# Nanobody substitutions against a cyclic nucleotide-binding protein

The target is a cyclic nucleotide-binding protein from Chloroflexota, or possibly one domain of it.

Target sequence: MTAQKKTAYISLQHVTKNFPLTSGVFTALDDVNIAFRSSEFTCVVGRSGSGKSTLMNMITGIDKPTAGKIVVAGNPIQDFTENERAHWRGKNLGIVFQFYQLIPVLSLLENVMLPMQLLGETDLPKIEQKALRLLAAVNLKDQAHQRPERVSGGQQQCAAIARALANDPPILIADEPTGNLGSDDAAMVLDIFVNLVKEGKTVIMVTHDNDLAKQADRIIHLSDGKVVGDSNHSHQKAAKKTRKTSHEK

Starting nanobody, numbered sequentially along the chain: QVQLVESGGGVVQPGRSLRLSCAASGFTFRPIAVGWYRQAPGKQRELVASIFVLGGTTNYADSVKGRFTISRDNSKNTMYLQMNSLKPEDTAVYYCATAQLNDGRYVNYWGQGTQVTVSS

Computed backbone of the complex, before any changes:
Amino acid sequence: MTAQKKTAYISLQHVTKNFPLTSGVFTALDDVNIAFRSSEFTCVVGRSGSGKSTLMNMITGIDKPTAGKIVVAGNPIQDFTENERAHWRGKNLGIVFQFYQLIPVLSLLENVMLPMQLLGETDLPKIEQKALRLLAAVNLKDQAHQRPERVSGGQQQCAAIARALANDPPILIADEPTGNLGSDDAAMVLDIFVNLVKEGKTVIMVTHDNDLAKQADRIIHLSDGKVVGDSNHSHQKAAKKTRKTSHEK
Amino acid sequence: QVQLVESGGGVVQPGRSLRLSCAASGFTFRPIAVGWYRQAPGKQRELVASIFVLGGTTNYADSVKGRFTISRDNSKNTMYLQMNSLKPEDTAVYYCATAQLNDGRYVNYWGQGTQVTVSS
Repeated sequence: MTAQKKTAYISLQHVTKNFPLTSGVFTALDDVNIAFRSSEFTCVVGRSGSGKSTLMNMITGIDKPTAGKIVVAGNPIQDFTENERAHWRGKNLGIVFQFYQLIPVLSLLENVMLPMQLLGETDLPKIEQKALRLLAAVNLKDQAHQRPERVSGGQQQCAAIARALANDPPILIADEPTGNLGSDDAAMVLDIFVNLVKEGKTVIMVTHDNDLAKQADRIIHLSDGKVVGDSNHSHQKAAKKTRKTSHEK
Repeated sequence: QVQLVESGGGVVQPGRSLRLSCAASGFTFRPIAVGWYRQAPGKQRELVASIFVLGGTTNYADSVKGRFTISRDNSKNTMYLQMNSLKPEDTAVYYCATAQLNDGRYVNYWGQGTQVTVSS
């Protein structure tokens, strides 16, 4: 039986990350201990310089810790070779960035097909059909053949989310995913994340915006490379929704 | 990190040809896509021609179809734009562009541009 589904799915154990300086060492993460649960929307909140980007690089395996251990879905990713990390990332992680990073010379459809092609899939009709379904799921079926510059920023971010989902990753990690969006587009992106969690995906969002963090099931506060707060928001989220409907918003 | 340097621009008479080159350098150059853009004074940058390397397709703006040919030489990490039957409206700064995947991040690189002027 899986009564242990609430155990750590992504575990950072005593993680420290230092960067050398000319006259010393900058500690970007200082003895960080976090256990992310599967099928949960967790938001990591902090100001510029808090270590948010470094934390994301630890979880994605883009960078290695100076000390400590990082286990993702049972894999101690700090022990992977570069080739193992790249393959593991392509299969297991969807990554969404603030500035979309769509390839301008490619259509939205071609952008969404890329992760499957990079992972070695060669059946182009199969890849195309899946990419069209992903674009349809974010209401971009009619724009599939447009290039990124022909669609809005919100539409570009939805296409980037569709691309991030192409290999059916269990984990989605988003870095300031609404930072360049107006309020309506931001709400739409957050609704997509909530629905992905309901479908069983694990979603981690990194942001400086405390109001956006209220949409998550759990909020972790990061300051000066340290975890300074960690709250389960599912109970509070329900209470705040009730208050917002009646008064504040 | 990838660096792109365009060359082959200049001043030519209408009806003549130019060949633009774009040399890529850097530790690892593995393009997903390559392309040429142009920007005339006071106008927005527009895509002229592109190759989707993984998909094997080539695309051209309507205004250059039949006159321009994009190609690349993998052994030299170089992209080309052969521009035939040049018209005054082809006058612009031409930029090469490429994209690749670096550690889970799609990165786009741009050259600094080369001027093409078509005038009598």

All structures and binding effects here are computed rather than measured.

## 1. V53->N + L54->I

With V53->N + L54->I in CDR2, predicted binding is far weaker than for the starting nanobody, which remains the parent sequence. Binder position 53 has no steady contact before or after. I54 keeps leucine's contact with target L118 and adds Q117, but the pose shifts and binder F52 loses target E110. The two substitutions' effects cannot be separated here.

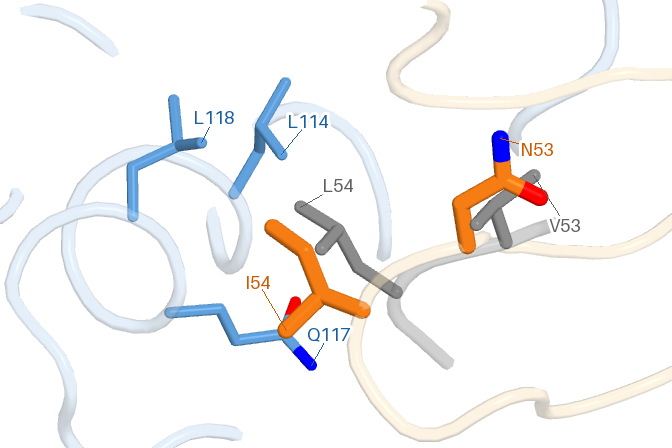
L54->I + V53->N, with old side chains gray, new ones orange, and target L114, Q117 and L118 blue. Throughout, dashed lines are the polar contacts of just the one model drawn; a bond that most other predictions lack is treated as absent in the text.

## 2. A99->L + G104->Q + R105->Y

The CDR3 mutant A99->L + G104->Q + R105->Y ranks far worse. In the parent sequence, A99 rests on target I103, R105 lies against target F97, and G104 grazes target R89, I95 and F97. The mutant has no reliable pose, possibly because the two small positions lack room for larger side chains.

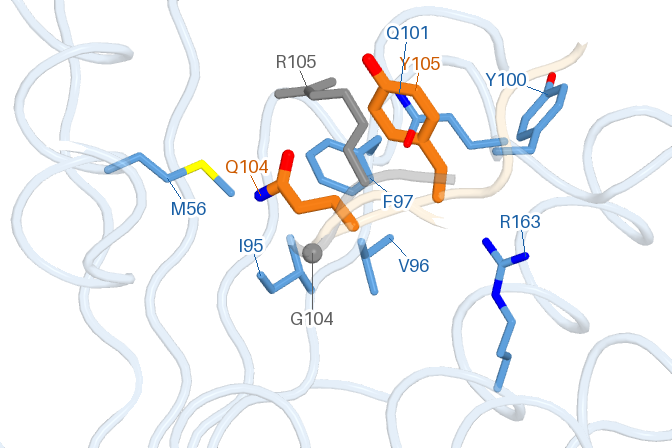
G104->Q + R105->Y overlaid on the parent pose, with target I95, F97 and Q101.

## 3. I32->L + F52->Y + N108->Q

Computed binding goes down with I32->L + F52->Y + N108->Q. Binder L32 gains target L118, and Y52 adds a hydrogen bond to target Q117. However, binder position 108 loses its hydrogen bond to the target L102 backbone, and Y106 stops packing against target Q101. The longer amide may fit poorly, with these losses outweighing the gains.

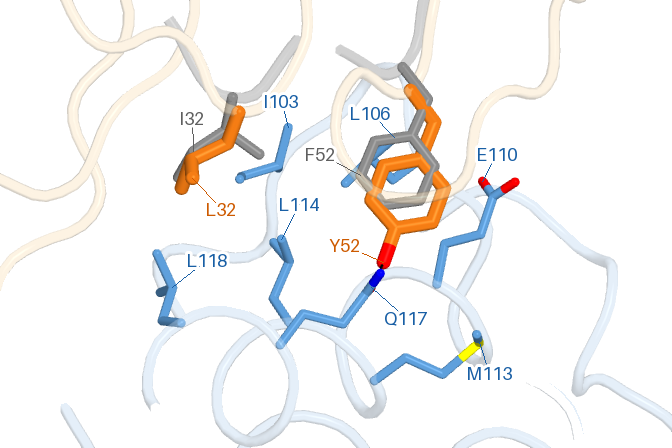
F52->Y + I32->L with target I103, E110, Q117 and L118.

## 4. Y106->F

The Y106->F mutant is predicted to bind more weakly. The ring keeps target I103, L114 and R163 and adds L118, but loses both its packing and its backbone hydrogen bond with target Q101. Since only a hydroxyl is removed, that group may help seat the residue so its backbone can bond.

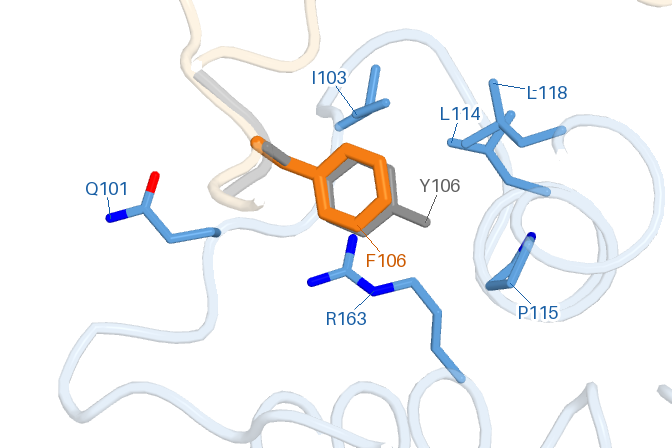
Y106->F among target Q101, I103, L114, L118 and R163.

## 5. L54->I + R105->L

L54->I + R105->L leaves predicted binding about the same and is not kept. Binder position 54 trades target L118 for Q117. L105 holds target F97 and adds I62, while binder Y106 no longer packs against target Q101. These exchanges may simply cancel.

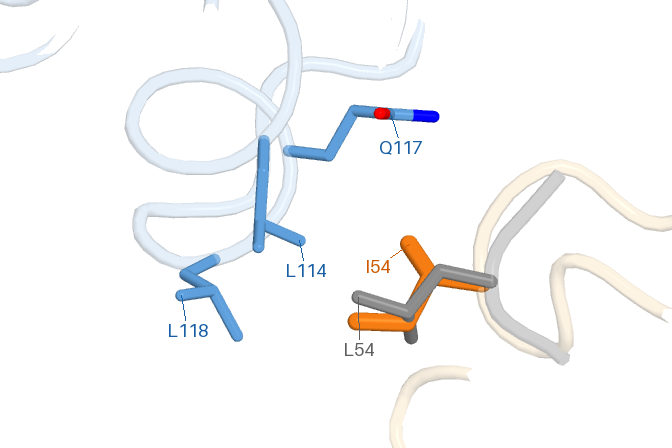
L54->I beside target L114, Q117 and L118.

## 6. Q100->E

Predicted binding is weaker with Q100->E. Neither side chain touches the target steadily, and binder Y37 even gains hydrogen bonds to the backbone of target P104 and V105. The contacts do not explain the result, though the added negative charge could matter.

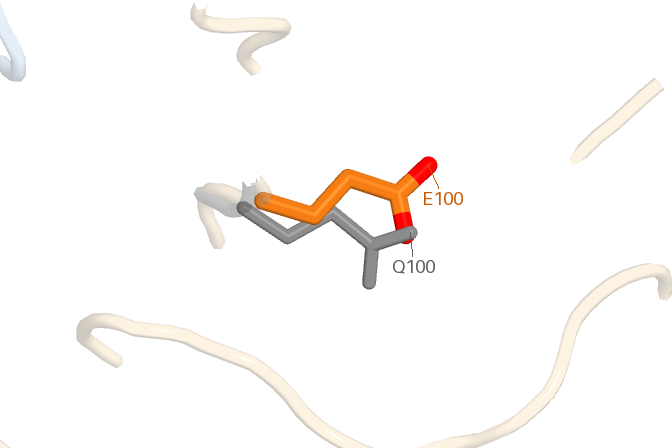
Q100->E, with no target residue near enough to draw.

## 7. D103->E + Y106->W

Computed binding goes down sharply with D103->E + Y106->W. Beforehand, binder D103 touches target I62, and Y106 sits among target Q101, I103, L114 and R163. Afterward, the nanobody cannot be placed with confidence. Tryptophan may be too bulky for that site, although the longer acid could contribute.

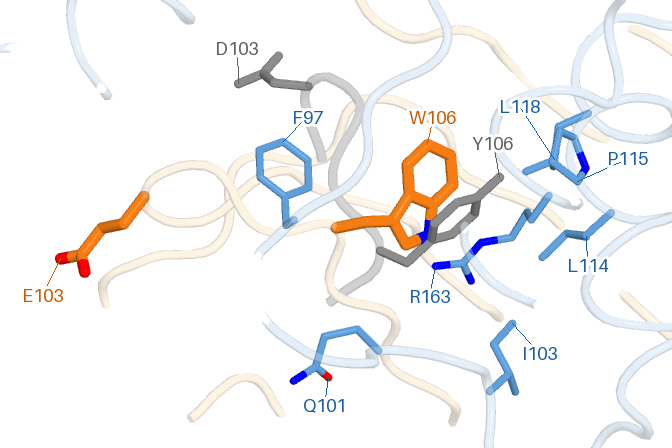
Y106->W + D103->E with target F97, Q101, I103 and R163.

## 8. A33->K

A33->K, in CDR1, ranks far worse. The alanine methyl lies against target L106, whereas lysine yields no dependable pose. A long, charged side chain probably cannot fit this close hydrophobic contact.

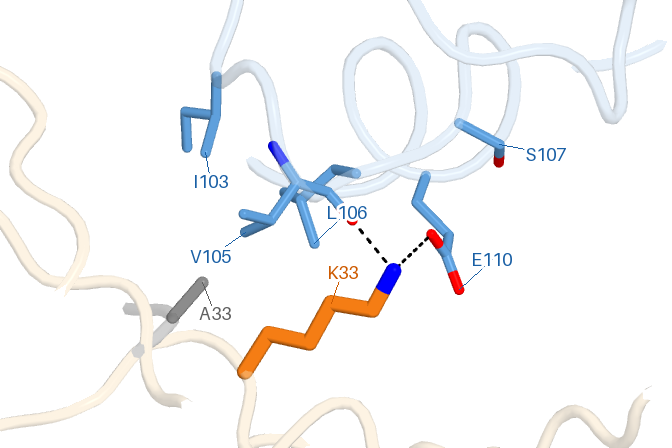
A33->K near target V105, L106 and E110.

## 9. I32->L + D103->Y

The I32->L + D103->Y mutant is predicted to bind more tightly and becomes the parent sequence. Binder L32 keeps target I103 and L114 and reaches L118, covering more hydrophobic surface. Binder position 103 moves from target I62 to E82, and framework L47 gains target V105. I32->L also appears in the worse-ranked third mutant, so it does not guarantee a gain, and neither substitution can take sole credit.

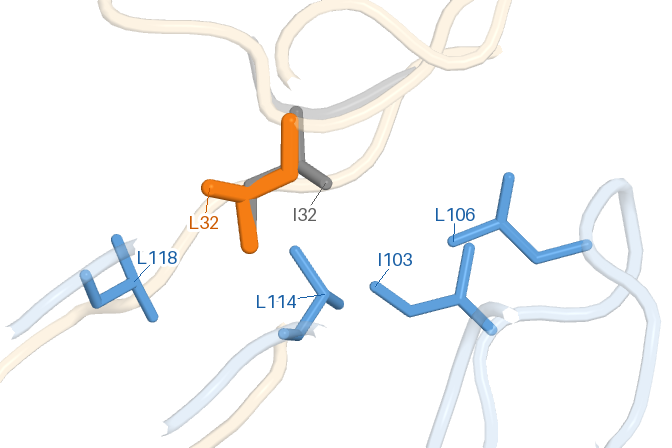
I32->L with target I103, L106, L114 and L118.

## 10. G55->A

Computed binding goes up with G55->A, which joins the parent sequence. This CDR2 glycine only brushes target Q117 and L124, while alanine packs against L124. Binder F52 also gains target M113, though S50 loses target V105. The added methyl plausibly fills a small gap beside the target leucine.

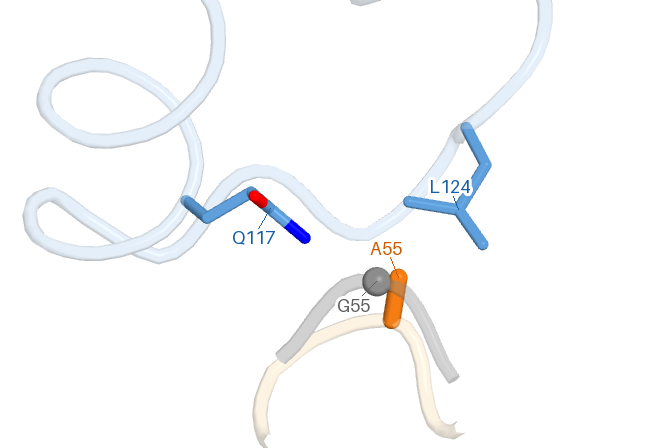
G55->A beside target Q117 and L124.

## 11. V34->I

V34->I ranks about level with the parent sequence and is not carried forward. Both side chains merely skim target V105, so the extra carbon apparently finds nothing useful to cover.

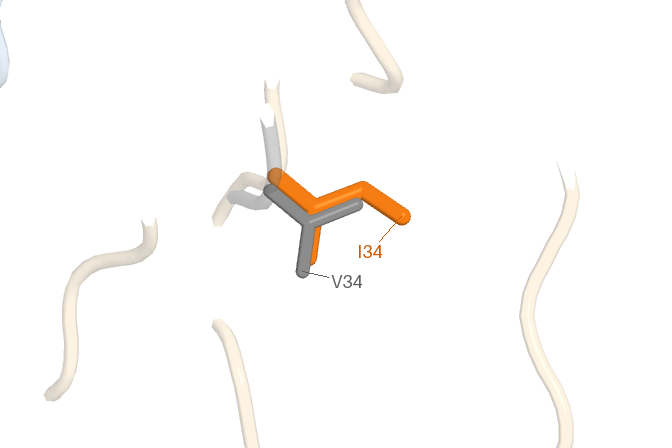
V34->I, with no target residue close enough to show.

## 12. L32->T + Y106->E

For L32->T + Y106->E, predicted binding is much weaker. In the parent sequence, L32 covers target I103, L114 and L118, and Y106 engages target Q101, I103 and R163. No convincing pose remains in the mutant. Polar replacements likely suit this largely hydrophobic patch poorly, even with a target arginine nearby for glutamate.

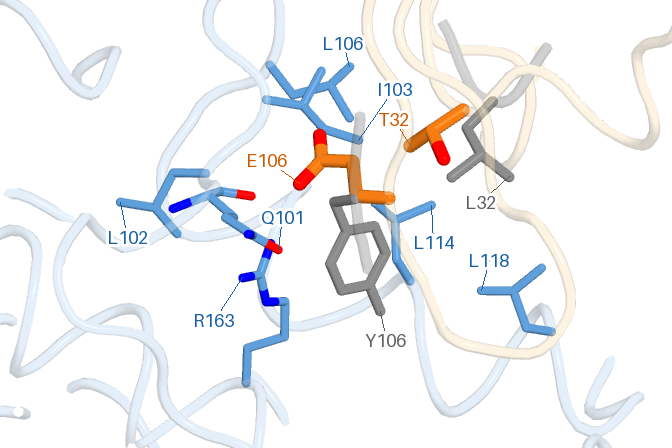
Y106->E + L32->T overlaid on the parent pose, with target I103, L114, L118 and R163.

## 13. L54->P + Y106->F

L54->P + Y106->F ranks much worse. Proline, which has no backbone NH, loses binder position 54's backbone hydrogen bond to target Q117 and exchanges target L118 for L114. Binder F106 again lacks the backbone bond to target Q101, though it still packs there, and F52 loses target M113. Both missing bonds may contribute.

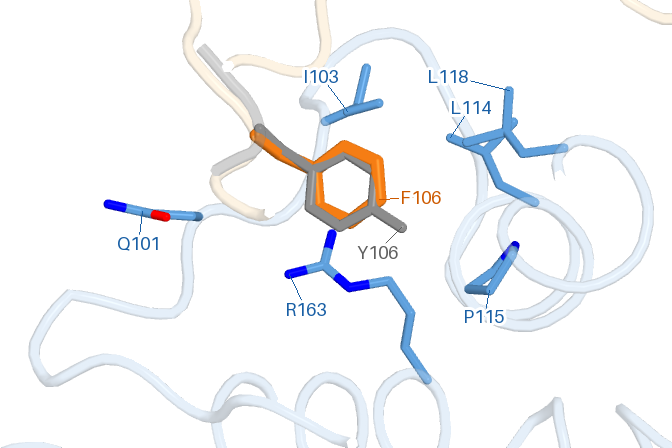
Y106->F with target Q101, I103, L114 and R163.

## 14. G104->Q + Y106->V

The G104->Q + Y106->V mutant is predicted to bind far more weakly. Binder G104 lies close to target R89, I95 and F97, and Y106 spans target Q101, I103 and R163, but the mutant has no trustworthy pose. Valine may be too short to replace the ring, and glutamine may crowd the loop.

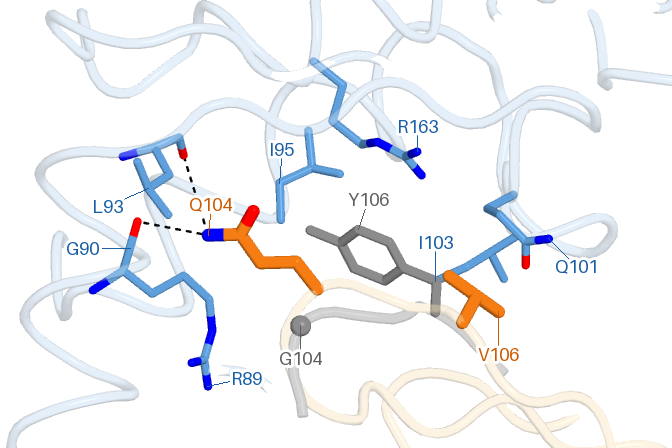
Y106->V + G104->Q with target R89, I95, Q101 and R163.

## 15. F52->N + N102->V + V107->I

Predicted binding is stronger with F52->N + N102->V + V107->I, and all three enter the parent sequence. Binder N52 keeps target L106 and gives up M113, L114 and Q117, but its amide now hydrogen-bonds to target E110. Binder Y103 gains target I62, while L32 loses target L114 and L54 loses its backbone bond to target Q117.

A polar partner for target E110 is a plausible explanation. Still, binder positions 102 and 107, which make no steady contact before or after, could help by shaping CDR3.

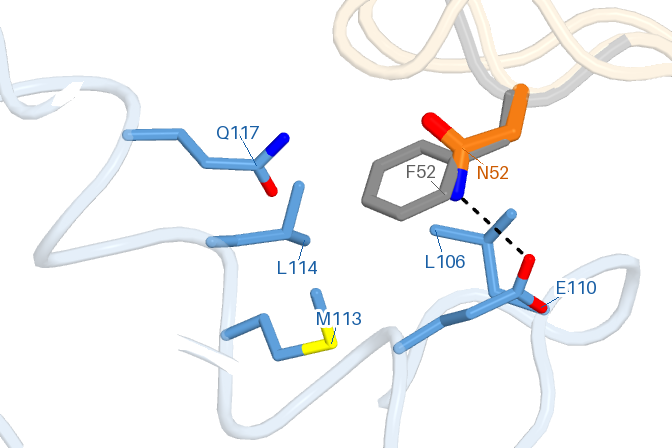
F52->N with target L106, E110, M113, L114 and Q117.

## 16. R105->Q

Computed binding is essentially unchanged by R105->Q, so the parent sequence stays. Glutamine keeps the contact with target F97 and adds a hydrogen bond to target Q101, to no evident benefit. The positive charge appears dispensable.

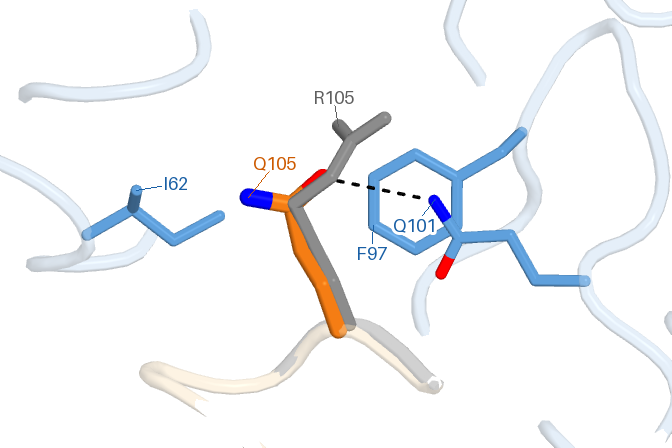
R105->Q near target I62, F97 and Q101.

## What the predictions favor

The best design is mutant 15, which carries I32->L + F52->N + G55->A + N102->V + D103->Y + V107->I. It ranks far better than the start and has a confidently modelled interface.

Final sequence: QVQLVESGGGVVQPGRSLRLSCAASGFTFRPLAVGWYRQAPGKQRELVASINVLAGTTNYADSVKGRFTISRDNSKNTMYLQMNSLKPEDTAVYYCATAQLVYGRYINYWGQGTQVTVSS

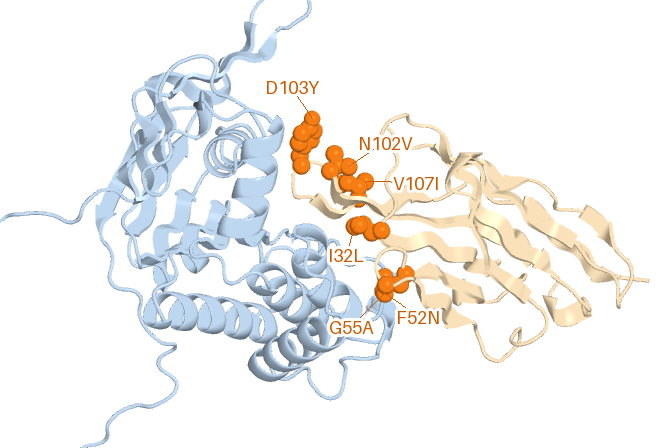
The final complex, with the target pale blue, the binder pale orange and the substituted side chains as orange spheres.

The predictions favor a binder that covers the target's hydrophobic I103, V105, L106 and L118. Binder L32 and L54 supply aliphatic bulk, A33 and A99 fit close to the surface, and framework Y37 and L47 cover target V105. Alanine is preferred to glycine at binder position 55.

Tyrosine is favored at binder position 106, where it packs against target I103, L114 and R163 and bonds through its backbone to target Q101. Every mutant replacing it ranks worse. Short amides provide other polar links, from binder N52 to target E110 and from N108 to the target L102 backbone, while binder Y103 covers target I62 and E82. None of those three positions is tested alone. Binder position 105 is more tolerant, with arginine, leucine and glutamine all reaching target F97.

The predictions argue against lysine at binder position 33 and glutamate at 100. From combined substitutions only, they also suggest avoiding larger residues at 99 and 104, threonine at 32, asparagine at 53 and proline at 54.